# Substitutions in a minibinder against a bacterial PfkB domain protein

The target is a bacterial carbohydrate kinase PfkB domain-containing protein.

Target sequence: MRLTRARLEELFEQFRKLKVLVVGDFFLDKYLHLDRRLSETSLETGLEAYQAVAVRPLPGAAGTVAKDIAALGAKALTLSVIGDDGEGYELVRALEGFGVGTSPLIRTPERHTPTYMKPLMRERQTAASTSSTASTSRTAPPPL

Starting binder sequence: SNIHITIIPLYFIPPLSGVETLVEVIFIDTYDEDTGEDIREEDIYLFDDDGNVTEEATLISRN

A model of the two together, with the target as the first chain:
């Protein structure tokens, strides 16, 4: 049976009362937004070289669960061990940006924060625009 | 891949029933390479004691 709007709102009200401790391995996932039009062949390796147009640090592994619990409106807290490093700082900032409680996290110099680079290719077409001036947008050139 | 799936099971008593209920939320995140937008689908399922889906909802949002 499909939830009515009123019942769905009551469900989310119940989510807001939840307090959830997320225990596990917390990763830093760095999403690299690449532009296919900016790629070039490296003279050094002979392989294609991509340039990132943006980098988005996001929580990964158990951090994904924690941020999604917070997205439901619940109070998410984290219990884990991460590095006392720059990546650990980025991970904490990303979690806090989603409203995840990070006070139980343990930061140690004895560990590196697990970090993964995740390339995402942007196609030729630019981001959509709704302005009337955007009526002059062009077809993107072919990929390399 | 451009698709990421997260499954969150929650046990609690819904306010209308007073019966302990399993709620499962499935997040399906898709990166649209053509527009550069993130698309999030949230599939919400409520289950009875026999493991049957009794209620459901789908929410879709774009970045």
């Amino acid at each position: 049976m499909r939830l009515t709007r009123a019942r769905l709102e009551e469900l989310f009200e119940q989510f807001r009362k939840l307090k959830v401790l997320v225990v596990g391995d917390f990763f830093l996932d760095k999403y690299l937004h690449l532009d296919r039009r900016l790629s070039e062949t490296s003279l050094e390796t002979g392989l294609e070289a991509y340039q990132a147009v943006a980098v988005r640090p996001l929580p990964g592994a158990a951090g994904t669960v924690a941020k999604d619990i917070a997205a439901l409106g619940a109070k998410a807290l984290t219990l884990s061990v991460i590095g006392d490093d720059g990546e650990g700082y980025e991970l904490v900032r990303a979690l806090e940006g989603f409203g995840v409680g990070t006070s139980p996290l343990i930061r140690t110099p004895e560990r590196h924060t697990p970090t993964y680079m995740k390339p995402l290719m942007r196609e030729r077409q630019t981001a959509a625009s709704t302005s009337s001036t955007a009526s002059t947008s062009r077809t993107a050139p072919p990929p390399l | 891949s451009n698709i990421h799936i997260t499954i969150i099971p929650l046990y609690f008593i819904p306010p209308l029933s007073g019966v302990e209920t399993l709620v499962e939320v499935i997040f399906i995140d898709t990166y649209d390479e053509d527009t550069g937008e993130d698309i999030r689908e949230e599939d919400i399922y409520l289950f009875d004691d026999d493991g049957n889906v009794t209620e459901e909802a789908t929410l879709i949002s774009r970045n």

All structures and outcomes here are computed, with each effect judged by comparing predicted interfaces, and none is measured.

## 1. P15K and Y31K

In the binder, Pro15 on the first strand rests against the target's Gln14, while Tyr31 on the second lies against target His33 and Leu120. With lysine at both positions, the mutant comes out far behind the starting design in the prediction. The model cannot place it reliably. Trading rings for flexible, charged chains probably weakens packing, though either substitution could be responsible. The starting design remains the incumbent.

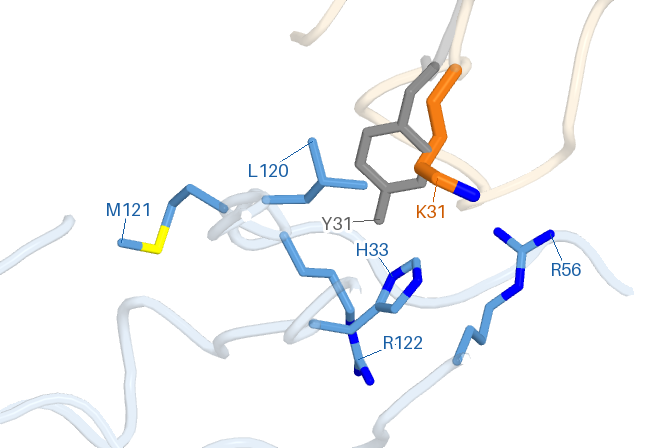
Y31K near target His33, Arg56 and Leu120, with the old side chain in gray, the new one in orange and target residues in blue. Only one of the repeated predictions is pictured each time, with dashes for its possible hydrogen bonds; the text goes by what most predictions agree on, which may be fewer bonds.

## 2. R40A and E55D

Binder Arg40, on the third strand, forms a salt bridge with target Asp68, despite the like charge of neighboring Lys67. Binder Glu55, on the fourth, pairs with target Arg7 and packs against Leu3. By the model, this mutant is far less likely to bind, and it is dropped. No dependable pose emerges. Alanine removes a charge and aspartate shortens the reach of another, so both salt bridges may suffer.

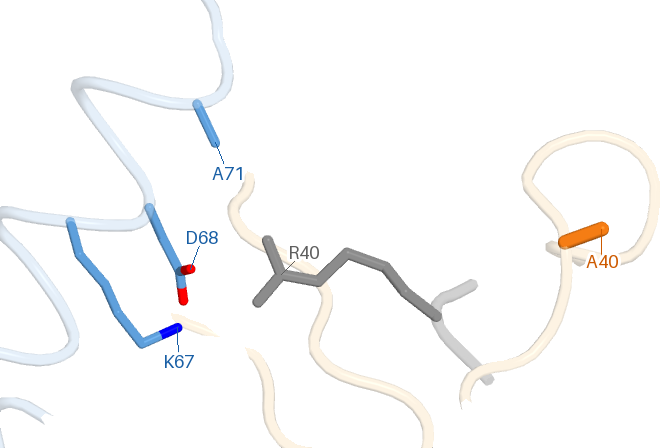
R40A beside target Lys67, Asp68 and Ala71.

## 3. V25A and F27Y

Val25 and Phe27 project from the binder's second strand onto a target helix, both touching Leu72, with the phenylalanine also against Asp68. The prediction puts the mutant far behind the incumbent. Its placement is too uncertain to read contacts from. I suspect that shrinking the valine leaves a gap, or that the tyrosine hydroxyl is awkward to bury beside a leucine.

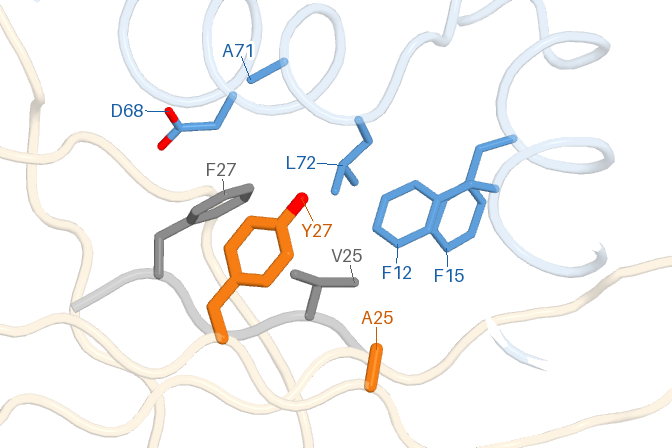
V25A and F27Y with target Phe15, Asp68, Ala71 and Leu72.

## 4. P14V and E33R

Binder Pro14, in the first strand, has no consistent target contact. Binder Glu33, in a loop, makes a backbone hydrogen bond with target Glu123, bringing their negative charges close. This mutant comes out far ahead in the prediction and becomes the incumbent.

Val14 now packs against target Gln14 and Leu18, while Arg33 lies against Leu120 and hydrogen-bonds to Gln125. The binder shifts: its Phe12 reaches target Leu72, its Pro15 backbone bonds to Gln14, and its Ile8 moves from Asp68 and Ile69 to Thr64. Binder Thr6 loses its hydrogen bond to Asp68. Valine suits a strand and adds hydrophobic contact, and arginine removes a repulsion, but this pair cannot tell us which matters more.

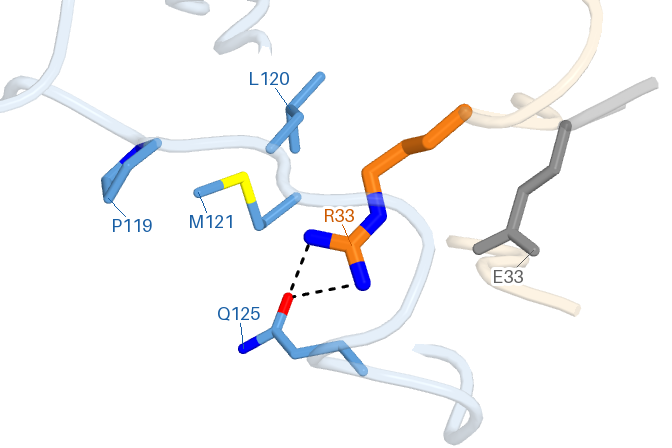
E33R near target Leu120, Met121 and Gln125.

## 5. Y11F and E24D

Neither Tyr11 in the binder's first strand nor Glu24 in its second touches the target consistently. The mutant is far less likely to bind, by the model, and is set aside. It has no trustworthy pose, and the known contacts do not explain why. These conservative substitutions may disturb the binder's own sheet.

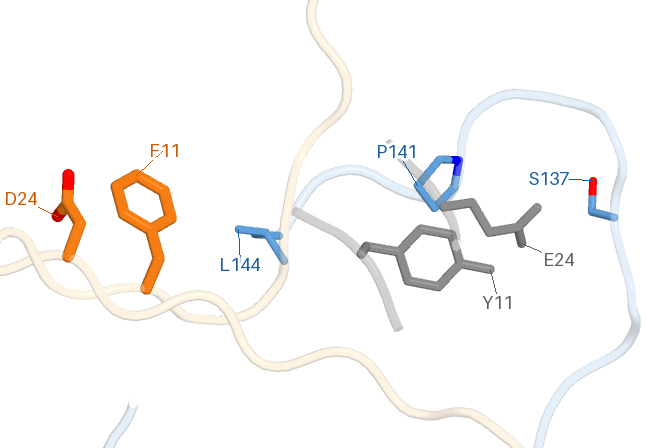
Y11F and E24D with target Ser137, Pro141 and Leu144.

## 6. V14L and P15R

Binder Val14 packs against target Gln14 and Leu18, and binder Pro15 meets Gln14 through both packing and a backbone hydrogen bond. The prediction has the mutant about level with the incumbent, which stays.

Leu14 adds contact with target Phe15, but Arg15 only grazes Gln14. Farther away, binder Thr54 loses its backbone bond to target Met1. Gains and losses may cancel. Since a long cation can be accommodated at position 15 here, suspicion in the first mutant leans toward Y31K.

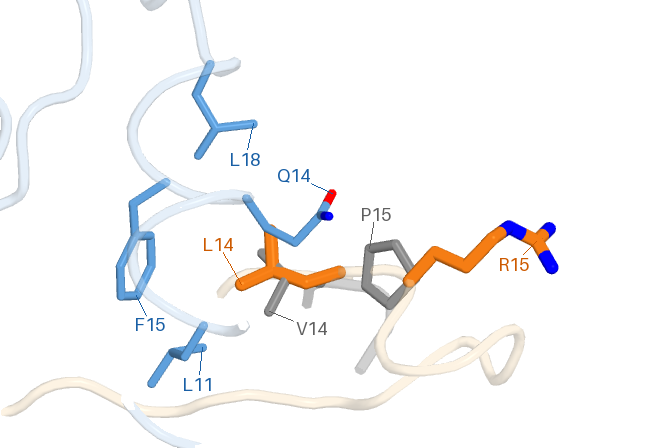
V14L and P15R against target Leu11, Gln14, Phe15 and Leu18.

## 7. F12H and E42D

The binder's Phe12 sits among target Phe15, Leu18 and Leu72, while its Glu42, on the third strand, just brushes target Phe12, Ala71 and Leu72. Here the mutant falls far behind the incumbent in the prediction. The model finds no convincing placement. A polar histidine in that hydrophobic cluster is the likelier cause, although E42D is not tested separately.

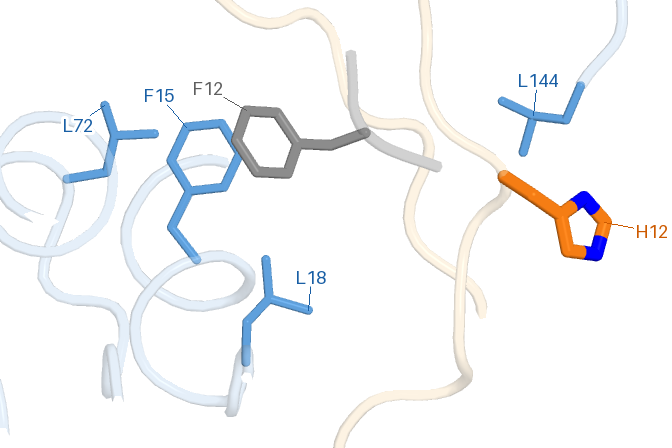
F12H among target Phe15, Leu18 and Leu72.

## 8. S1Y and P15Q

Ser1, at the binder's N-terminus, skims target residues Gln125 to Ala127, and binder Pro15 holds against target Gln14. The model rates this mutant less likely to bind, so the incumbent stands.

Tyr1 finds no lasting partner, and binder Gln15 scarcely reaches the target's Gln14. As the pose shifts, binder Val14 trades target Leu18 for Phe15. Like arginine, glutamine seems to reproduce proline's contacts poorly, and this time there is no larger residue at position 14 to compensate. S1Y may also contribute.

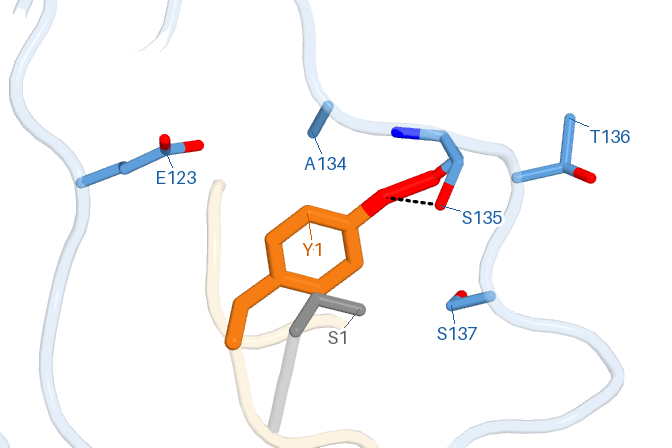
S1Y near target Glu123 and Ala134 to Ser137.

## 9. Y11T and T54E

Binder Tyr11 has no regular target partner, whereas Thr54, on the fourth strand, pairs its backbone with that of target Met1. In the prediction the mutant ends up far behind, and it is discarded.

Neither new residue keeps a target contact. The binder moves, losing its Val14 packing on target Leu18, its Pro15 bond to Gln14 and its Ile44 packing on Leu11. The Met1 bond was dispensable in mutant 6, so its loss alone is a weak explanation. Both mutants lacking Tyr11 fare badly, hinting at a structural role, but each carries another substitution.

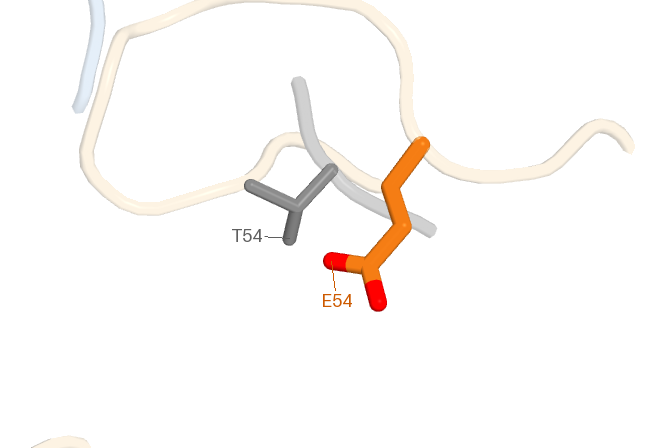
T54E, with no target residue close enough to be drawn.

## 10. D38S

Asp38, on the binder's third strand, forms a salt bridge with target Arg56. With serine there, the mutant is about as likely to bind as the incumbent, by the model, and is not adopted. Ser38 makes no consistent contact, the pose shifts, and binder Asp29 also loses a salt bridge to target Lys67. These charge pairs apparently contribute little, perhaps because water competes well for them.

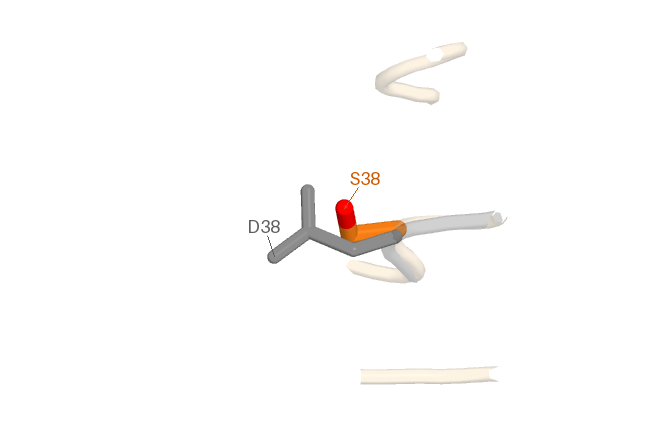
D38S, with no target residue within drawing range.

## 11. L22A and E55F

Leu22, on the binder's second strand, makes no sustained target contact. Binder Glu55 packs against target Leu3 and Arg7 and pairs with the arginine's charge. This mutant comes out behind in the prediction and is not kept.

Ala22 stays clear of the target, and Phe55 lies against target Thr4, Arg7 and Leu8. The salt bridge is gone, and the shifted binder loses its Leu46 contact with Leu3 and its Thr54 bond to Met1. Together with mutant 2, this suggests that position 55 needs both glutamate's charge and its length, though neither mutant isolates it.

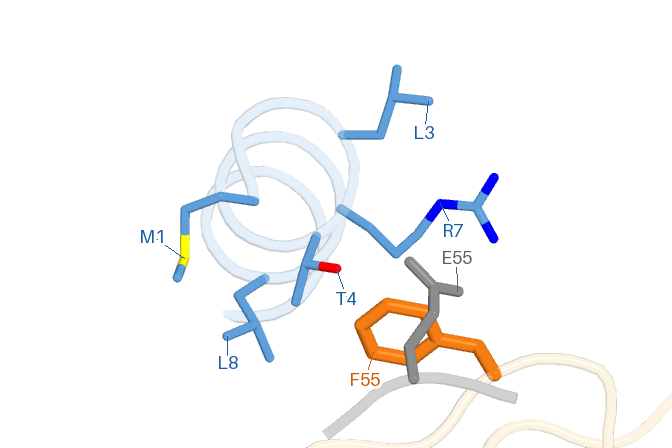
E55F beside target Leu3, Thr4, Arg7 and Leu8.

## 12. I5E and E42I

Ile5, in the binder's first strand, has no stable target contact, and binder Glu42 sits at the fringe of target Phe12, Ala71 and Leu72. By the model, the mutant is more likely to bind, and it takes over as the incumbent.

Neither new side chain engages the target consistently, and binder Arg33 slips off target Leu120 as the pose adjusts. The contacts do not account for the gain. Isoleucine favors strands, and removing a carboxylate beside hydrophobic target residues could help, but both ideas are conjecture.

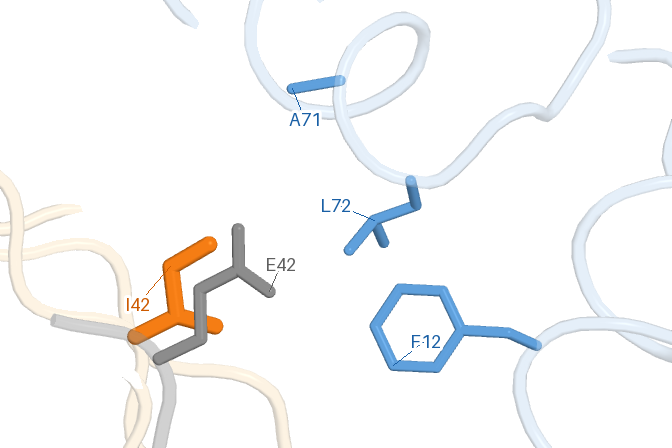
E42I near target Phe12, Ala71 and Leu72.

## 13. R33E and D38S

Binder Arg33 now only lightly touches target Leu120, Met121 and Arg122, while binder Asp38 still pairs with Arg56. The mutant comes out roughly even in the prediction, leaving the incumbent in place.

Glu33 packs against target Leu120, and Ser38 again has no partner. Because D38S alone made little difference, the charge at position 33 also seems unimportant in this background. That points indirectly to P14V as the main contributor in mutant 4.

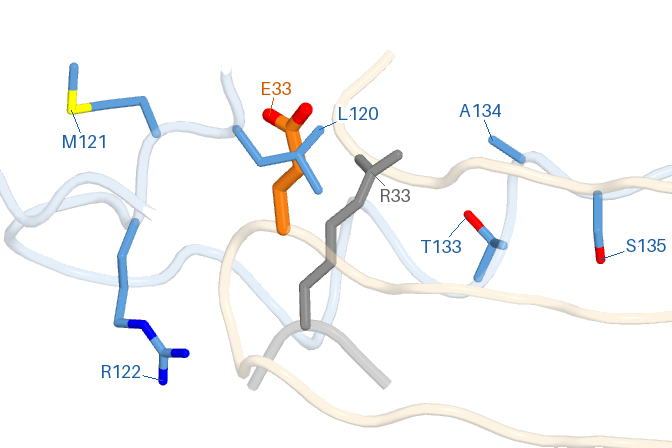
R33E alongside target Leu120, Met121 and Arg122.

## 14. L59F

Leu59, on the binder's fourth strand, rests against Phe12 in the target's N-terminal helix. Phenylalanine here puts the mutant ahead in the prediction, making it the new incumbent.

Phe59 packs against target Leu8, a helical turn from Phe12, and binder Leu10 gains contact with target Ile69. This substitution stands alone, so the credit is its own. The larger ring probably covers the hydrophobic helix face better and helps seat the sheet.

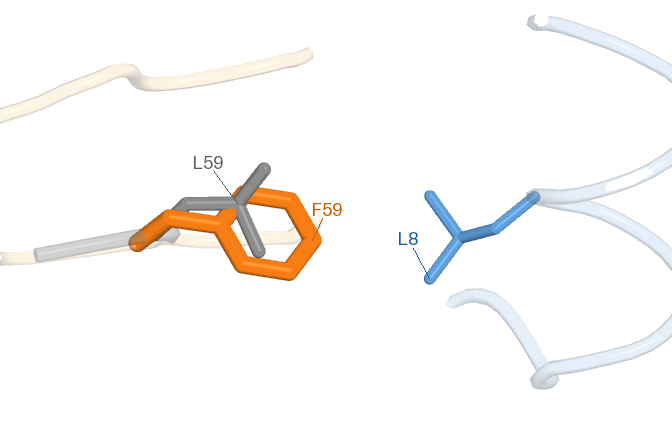
L59F next to target Leu8.

## 15. N63F

Asn63, the binder's C-terminal residue, has no persistent contact with the target. The model finds the mutant neither more nor less likely to bind, and the incumbent is retained. Phe63 does pack against target Pro142, but that residue lies near the end of a probably flexible tail, where extra contact may be worth little.

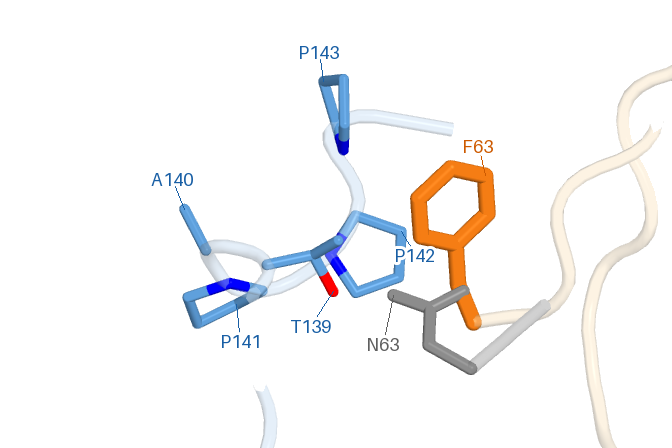
N63F with target residues Thr139 to Pro143, including Pro142.

## 16. L10I and R40G

Binder Leu10, in the first strand, packs against target Asp68 and Ile69, and binder Arg40 forms its salt bridge to Asp68 beside Lys67. The prediction places this mutant behind the incumbent, so it is not carried forward.

Ile10 only grazes target Val65, Asp68 and Ile69, and Gly40 has no steady contact. In the shifted pose, binder His4 leaves target Leu120, Phe27 leaves Ala71, and Arg33 loses a backbone bond to Glu123. Both substitutions loosen the hold on the same helix, and glycine may also weaken the strand, so I would not blame just one.

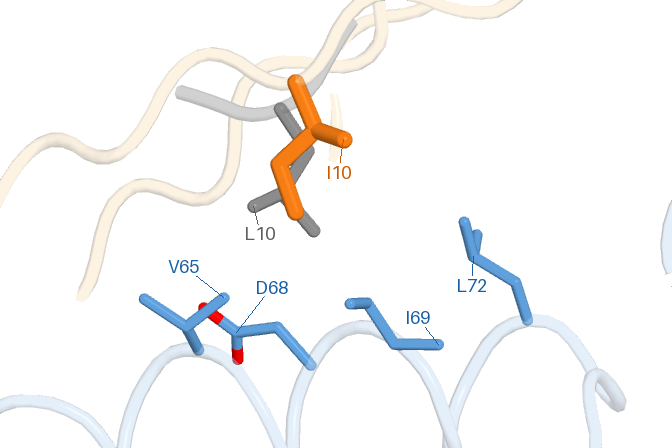
L10I facing target Val65, Asp68, Ile69 and Leu72.

## The resulting design

The best design overall is mutant 14, which carries I5E, P14V, E33R, E42I and L59F. It comes out far ahead of the starting design in the prediction, with a confidently modelled interface.

Final binder sequence: SNIHETIIPLYFIVPLSGVETLVEVIFIDTYDRDTGEDIREIDIYLFDDDGNVTEEATFISRN

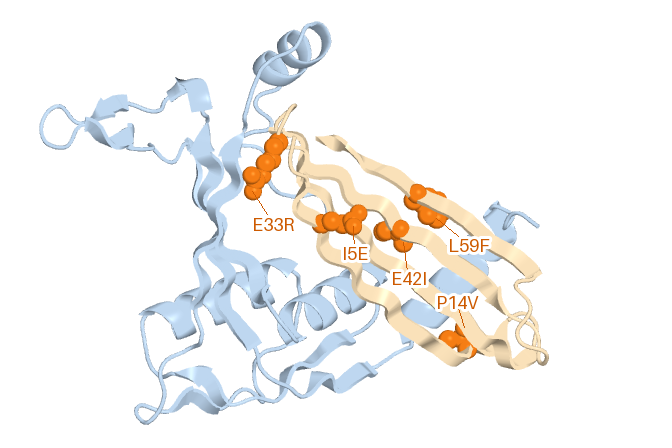
The whole complex, with the target in pale blue, the binder in pale orange and side chains that differ from the start as orange spheres.

## What the predictions favor against this target

The predictions favor hydrophobic side chains on the binder's strands, laid against the target's N-terminal helix and the helix bearing Asp68 and Leu72. On the binder, that means Phe12, Val25 and Phe27 around target Leu72, and Leu10 against Ile69. Position 14 suits valine, or perhaps leucine, against target Gln14 and Leu18, with proline the safest choice at 15. Phenylalanine at 59, against target Leu8, is the only gain traced to a single substitution.

Among polar interactions, the model appears to favor binder Arg40 with target Asp68 and binder Glu55 with target Arg7, along with backbone pairing to the target's N-terminus. Binder Tyr31, against target His33 and Leu120, also looks worth keeping. Positions 33, 38 and 63 seem tolerant.

Avoid making the hydrophobic contacts smaller or more polar, or shortening or removing the side chains at 40 and 55. Be wary of changing binder Tyr11, even though it has no steady target contact, and expect little from packing against the target's tail. Most of these preferences come from paired substitutions and remain inferences about predicted binding.